Scientist: The target is an anti-sigma factor antagonist from Clostridia, possibly a single domain of the protein, and the binder is a nanobody. Here are the starting sequences, each numbered sequentially, with no antibody numbering scheme.

Target: MSGELNIKEENLGDSIEVYLDGEVDIYTSQRLKDKLYGIIEKNQLDLRINCRDLSYIDSTGLGIFVGALKKAKQNGKSIYISELKENIKKLFMITGLDKLFIIEE

Starting nanobody: EVQLVESGGGLVQPGGSLRLSCTASGMISNIIVLGWYRQAPGNQRELAATIFVNGTILYADSVKGRFTISRDKNTVYLQMNSLKPEDTAVYYCHLVIRDRGGEIYEYWGQGTQVTVSS

What does the site look like?

Colleague: It is mostly helical. One stretch of the target runs from Ser59 through Leu62, Gly63 and Val66 to Lys70, with Tyr56 and Ile57 in the preceding loop. Another supplies Lys90, Leu91, Ile94 and Thr95, with Leu97 and Leu100 beyond. All the structures and binding outcomes here are computed estimates, and none has been measured.

Scientist: What does the swap Leu58Ile, in the nanobody's CDR2, do?

Colleague: Computed binding goes up. Leucine rests against the target's Leu100, while isoleucine keeps that contact and adds Val66. Branching closer to the backbone probably suits this hydrophobic patch. The binder's Thr56 also gains a hydrogen bond to the backbone of the target's Gly63. This mutant becomes the working design.

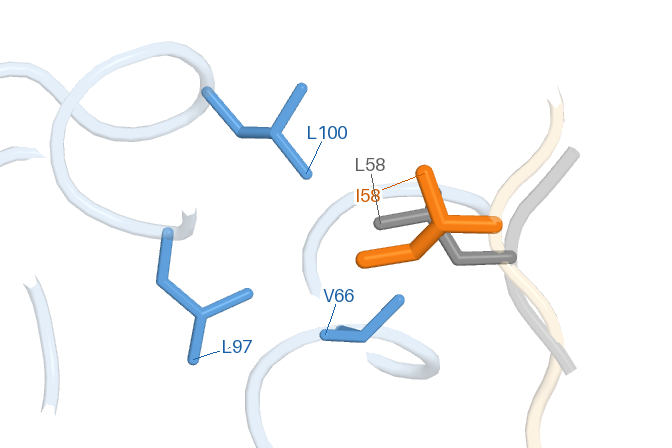
Leu58Ile beside Val66, Leu97 and Leu100, with the old side chain gray, the new one orange and the target's residues blue. Only one of the repeated predictions is pictured each time, with dashes for its possible hydrogen bonds; the text follows the consensus of the predictions, so the two can differ.

Scientist: How about Ile31Val/Phe52Val/Val53Gln/Glu106Arg, spread over all three CDRs?

Colleague: Predicted affinity decreases sharply, and the mutant has no reliable placement on the target. In the working design, Phe52 lies across the target's Leu62, Gly63, Val66 and Leu97, Val53 sits against Ser59, and Glu106 against Ile94. Disturbing so much together may be the trouble, but no single swap can be blamed.

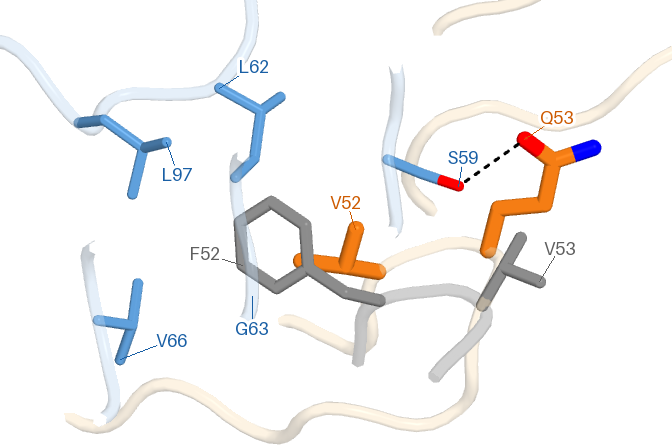
The Phe52Val and Val53Gln swaps, with the target's Ser59, Leu62, Gly63, Val66 and Leu97.

Scientist: And Phe52Leu alone?

Colleague: It is predicted to be very damaging here. Of the target residues the ring covers, the smaller leucine reaches only Leu62. The backbones of the binder's Ile32 and Val53 also lose their hydrogen bonds to the target's Ser59, so the change seems to spread into both CDR1 and CDR2. Phe52 stays.

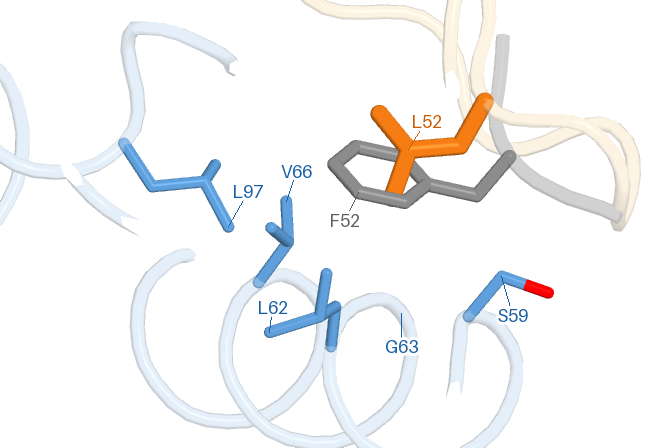
Phe52Leu near the target's Ser59, Leu62, Gly63, Val66 and Leu97.

Scientist: What happens with Ile32Ser/Asn54Thr/Val96Ile/Arg98Asn?

Colleague: Computed binding goes down a long way. Ser32 keeps the backbone bond to the target's Ser59 but loses isoleucine's packing there and on Leu91. Asn98 still hydrogen-bonds to the target's Tyr56 and Ile57, and touches Leu91, but no longer lies against Tyr56. Thr54 and Ile96 keep their predecessors' partners. Lost packing may be the cost, and new salt bridges from the binder's Arg100 to the target's Glu23 and Asp25 do not make up for it.

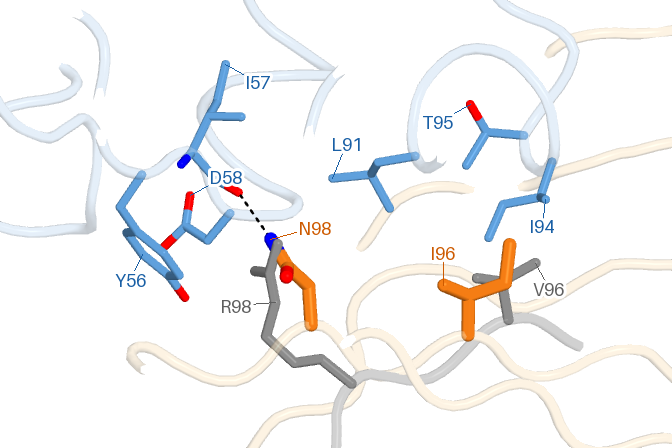
Arg98Asn and Val96Ile, with the target's Tyr56, Ile57, Leu91, Ile94 and Thr95.

Scientist: What about Phe52Met/Thr56His/Ile57Val/Glu106Trp?

Colleague: That set is expected to hurt badly, and the predictions cannot settle on a bound arrangement. The binder's Thr56 normally sits close against the target's Gly63 and Val66, where histidine might be too bulky. With no trustworthy new contacts and the other swaps present, that is only a guess.

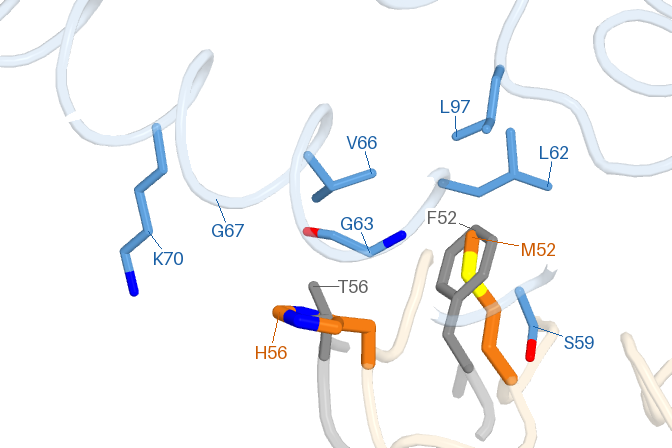
Phe52Met and Thr56His by the target's Leu62, Gly63, Val66 and Lys70.

Scientist: Suppose Phe52Leu comes with a CDR3 swap, as Phe52Leu/Ile104Tyr?

Colleague: Predicted affinity again decreases steeply. Leu52 touches only the target's Leu62, and the same backbone bonds to Ser59 disappear. Tyr104 keeps isoleucine's contact with the target's Leu91 but loses Ile94. Phe52Leu alone fares badly in this background, so we learn little about tyrosine except that it offers no rescue.

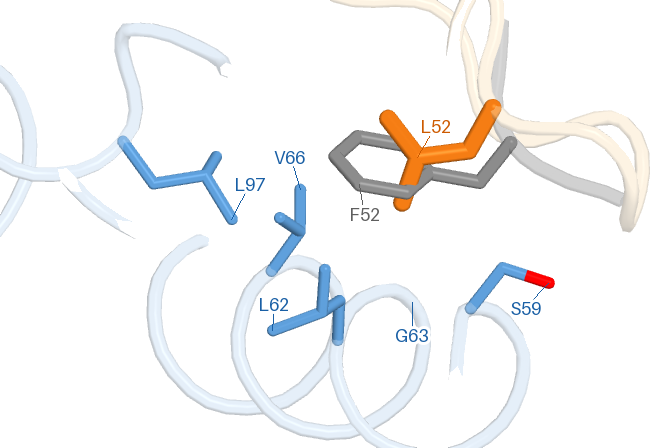
The Phe52Leu swap of this pair, with the target's Leu62, Gly63, Val66 and Leu97.

Scientist: Back in CDR2, what does Ile58Ala do?

Colleague: It is predicted to diminish binding. Isoleucine fits against the target's Val66 and Leu100, whereas alanine's methyl group only grazes them. The binder's His94 gains a hydrogen bond to the backbone of the target's Ile94, but the lost hydrophobic burial apparently matters more. Ile58 remains.

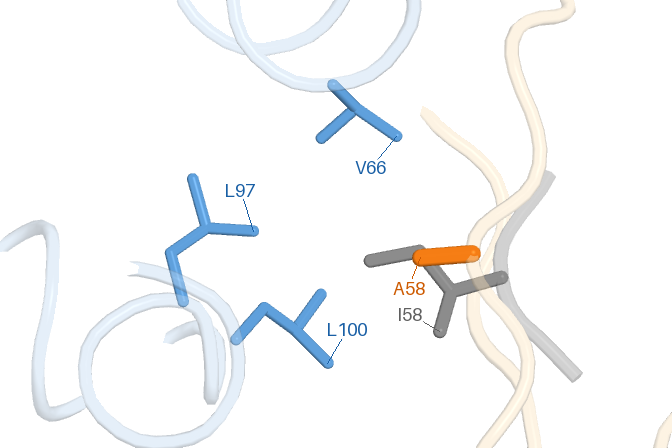
Ile58Ala facing the target's Val66, Leu97 and Leu100.

Scientist: And Asn54Val, in the same loop?

Colleague: Computed binding goes down markedly. Asparagine touches the target's Thr60, and valine touches Ser59 as well, but its neighbours pay. The binder's Val53 loses both its hydrogen bond and its packing with Ser59, and Phe52 comes away from the target's Gly63. With those neighbours, a branched side chain may unsettle the loop.

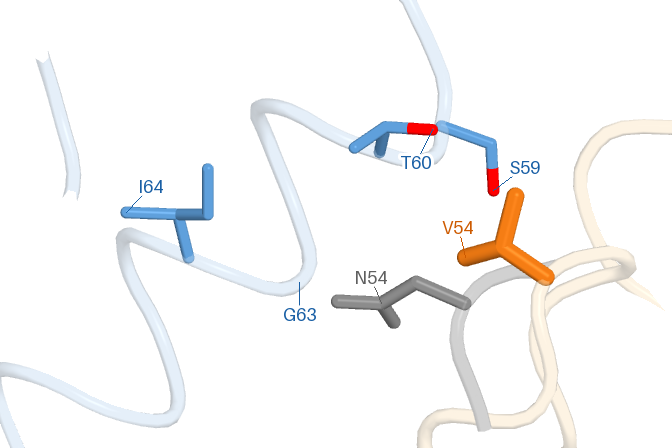
Asn54Val near the target's Ser59, Thr60, Gly63 and Ile64.

Scientist: How does Ile31Val/Ile104Leu fare?

Colleague: The pair is predicted to be tolerated, with essentially no change. Position 31 in CDR1 only brushes the target's Ser59 with either residue. Leu104 keeps Leu91 and trades Ile94 for Lys90 on the target, which looks like an even exchange. Neither swap is carried forward.

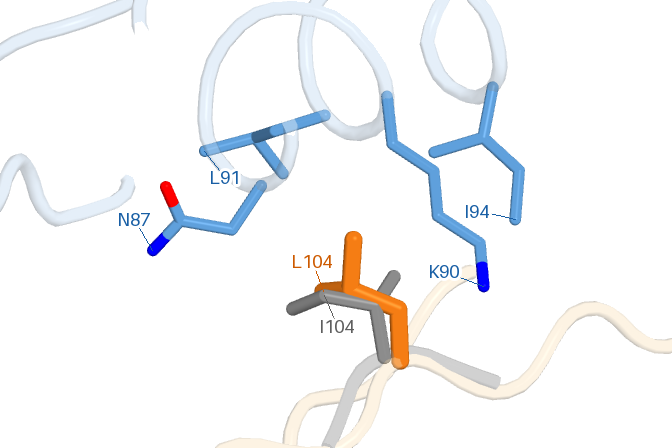
Ile104Leu beside the target's Lys90, Leu91 and Ile94.

Scientist: What about Ile57Thr/Ile104Asp?

Colleague: Predicted affinity increases. The binder's residue 57 bonds to the target's Lys70 through its backbone, which threonine preserves. Asp104 gives up the target's Ile94, keeps Leu91 and makes a backbone hydrogen bond to Lys90, while the binder's His94 bonds to the backbone of Ile94. A negative charge may suit the vicinity of Lys90, though no salt bridge appears and the swaps cannot be separated. Both join the working design.

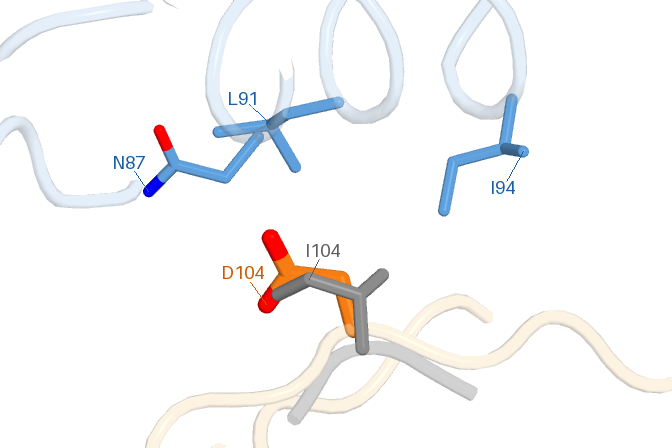
Ile104Asp with the target's Asn87, Leu91 and Ile94.

Scientist: What does Phe52Leu do in this background?

Colleague: Computed binding stays about level. Yet leucine once more retains only the target's Leu62, and the binder's Ile32 and Val53 again lose their backbone bonds to Ser59. The contacts do not explain why a heavy predicted penalty has vanished. The working design keeps Phe52.

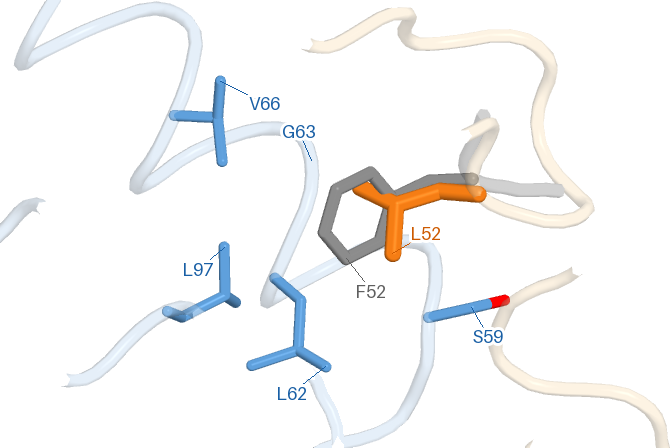
Phe52Leu against the target's Ser59, Leu62, Gly63, Val66 and Leu97.

Scientist: And Ile32Arg/Phe52Asn/Val53Leu/Arg98Ile?

Colleague: Those swaps are predicted to be severely damaging, leaving no dependable model of the complex. They put a polar group where Phe52 covers hydrophobic surface, introduce a long, charged side chain next to the target's Ser59, and remove the arginine that bonds to its Tyr56 and Ile57. Any of these could contribute.

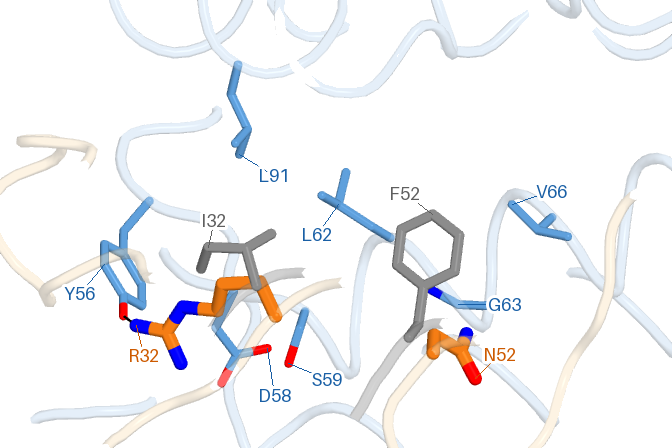
Ile32Arg and Phe52Asn, with the target's Tyr56, Ser59, Leu62, Val66 and Leu91.

Scientist: What does Gly101Tyr do in CDR3?

Colleague: Predicted affinity is practically unchanged. Neither glycine nor tyrosine makes a lasting contact with the target, so the added ring seems to have nothing to bury itself against. Gly101 stays.

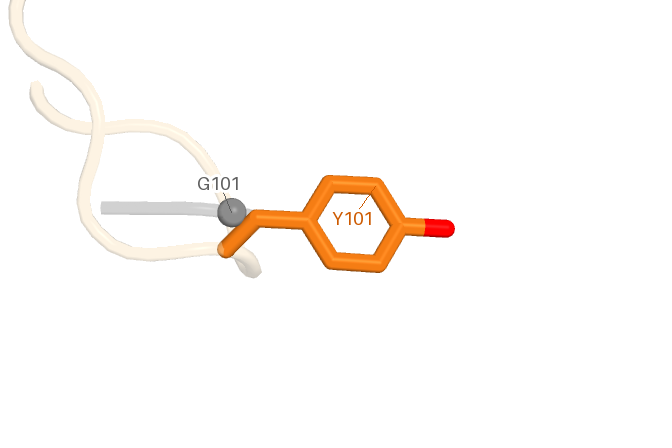
Gly101Tyr, with no target residue near enough to be drawn.

Scientist: How about Val33Gly/Phe52Ser?

Colleague: They are predicted to diminish binding greatly. Gly33 loses valine's contact with the target's Thr95, and Ser52 exchanges the ring's hydrophobic contacts for a hydrogen bond to the Thr95 backbone. The nanobody shifts, and Ile32 and Val53 no longer bond to the target's Ser59. Removing so much nonpolar bulk probably lets it settle into a poorer fit.

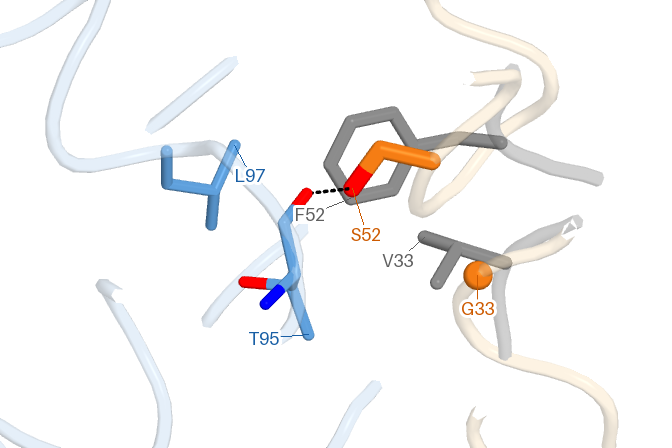
Phe52Ser and Val33Gly near the target's Thr95 and Leu97, with the old binder laid onto the new pose.

Scientist: What comes of Ile32Val/Phe52Leu/Arg98Thr/Asp104Gly?

Colleague: Computed binding goes down. Thr98 touches the target's Leu91 but loses arginine's hydrogen bonds to Tyr56 and Ile57. Val32 still touches Ser59 without bonding to it, Leu52 holds only Leu62, and Gly104 keeps the backbone bond to Lys90 but loses Leu91. Since Phe52Leu alone is neutral in this background, the other swaps are implicated, with Arg98Thr a plausible but unproven cause.

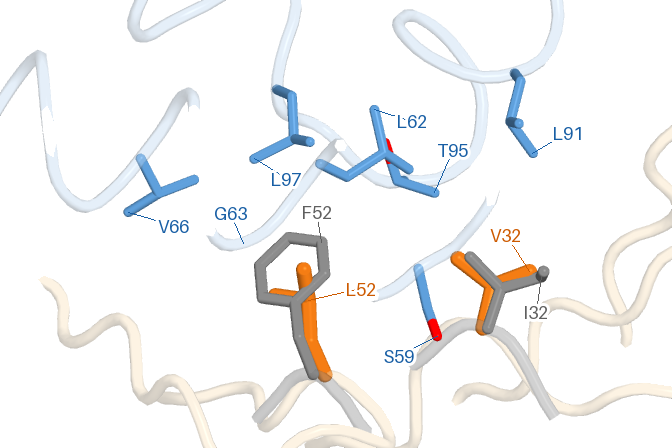
Phe52Leu and Ile32Val, with the target's Ser59, Leu62, Val66, Leu91 and Thr95.

Scientist: And Ile32Leu/Ile58Thr?

Colleague: This mutant is expected to hurt binding, although the contacts do not show why. Leu32 keeps the bond and packing with the target's Ser59, and Thr58 still meets Val66 and Leu100. A smaller, more polar residue may serve that hydrophobic patch less well, in line with the alanine result, but Ile32Leu could share the blame.

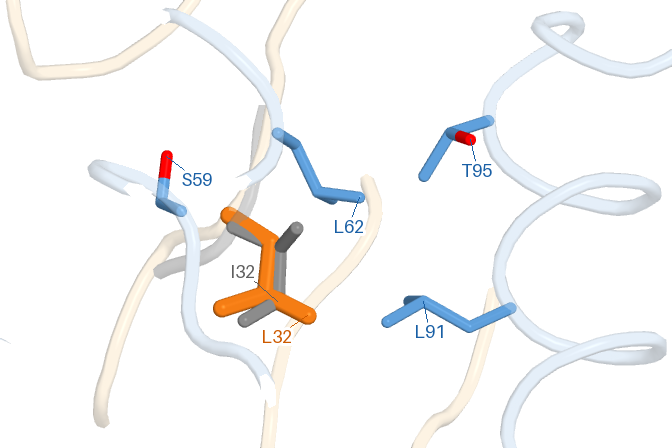
Ile32Leu near the target's Ser59, Leu62, Leu91 and Thr95.

Scientist: What about Phe52Leu/Val53Ser/Asn54Val/Glu106Gly?

Colleague: Together they are predicted to boost binding. Leu52 keeps only the target's Leu62, and the binder's Ile32 loses its bond to Ser59. However, Ser53 now hydrogen-bonds to Ser59 in place of valine's backbone bond, and Val54 rests on Ser59 and Thr60. Gly106 largely lets go of the target's Ile94, while the framework's Tyr37 bonds to the backbone of the target's Thr95 and the binder's His94 settles against that threonine. Serine may restore a link that Phe52Leu and Asn54Val each break alone, though no mutant isolates it. All four swaps enter the working design.

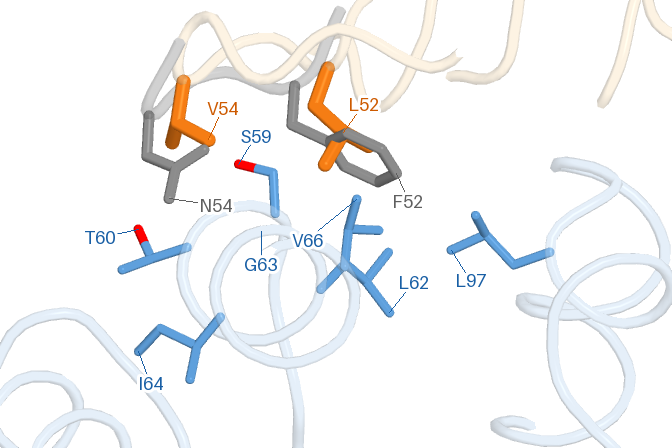
Phe52Leu and Asn54Val along the target's Ser59, Thr60, Leu62, Gly63 and Val66.

Scientist: Which design comes out best overall?

Colleague: That one, carrying Phe52Leu/Val53Ser/Asn54Val/Ile57Thr/Leu58Ile/Ile104Asp/Glu106Gly. Its predicted affinity is far above the starting nanobody's, and its interface is modelled with confidence.

Final nanobody: EVQLVESGGGLVQPGGSLRLSCTASGMISNIIVLGWYRQAPGNQRELAATILSVGTTIYADSVKGRFTISRDKNTVYLQMNSLKPEDTAVYYCHLVIRDRGGEDYGYWGQGTQVTVSS

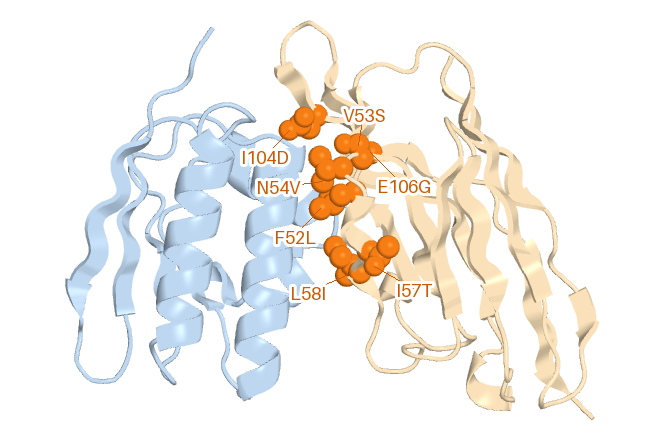
The whole final complex, with the target pale blue, the binder pale orange and the side chains that differ from the start as orange spheres.

Scientist: So what does this target want from a binder?

Colleague: The predictions favor hydrophobic cover on the helices, with hydrogen bonds around it. The clearest preference is isoleucine at binder position 58, against the target's Val66 and Leu100. Position 52 suits a sizeable nonpolar residue on Leu62, either phenylalanine or, in a suitable background, leucine. The best design pairs that leucine with a small hydrogen-bonding Ser53 and a nonpolar Val54 at the target's Ser59 and Thr60.

It also keeps the binder's Ile32 on Ser59, Val33 and Val96 around Thr95, and the long, polar Arg98 bonded to the target's Tyr56 and Ile57, although none of these is tested alone. Binder positions 57 and 104 reach the target's Lys70 and Lys90 through their backbones and accept polar side chains.

The predictions argue against shrinking position 58, against combinations that make position 52 small or polar or replace Arg98, and against Asn54Val on its own. They show no gain from a ring at position 101. Above all, they favor treating positions 52 to 54 as a unit, since swaps predicted to hurt singly can belong to the best combination.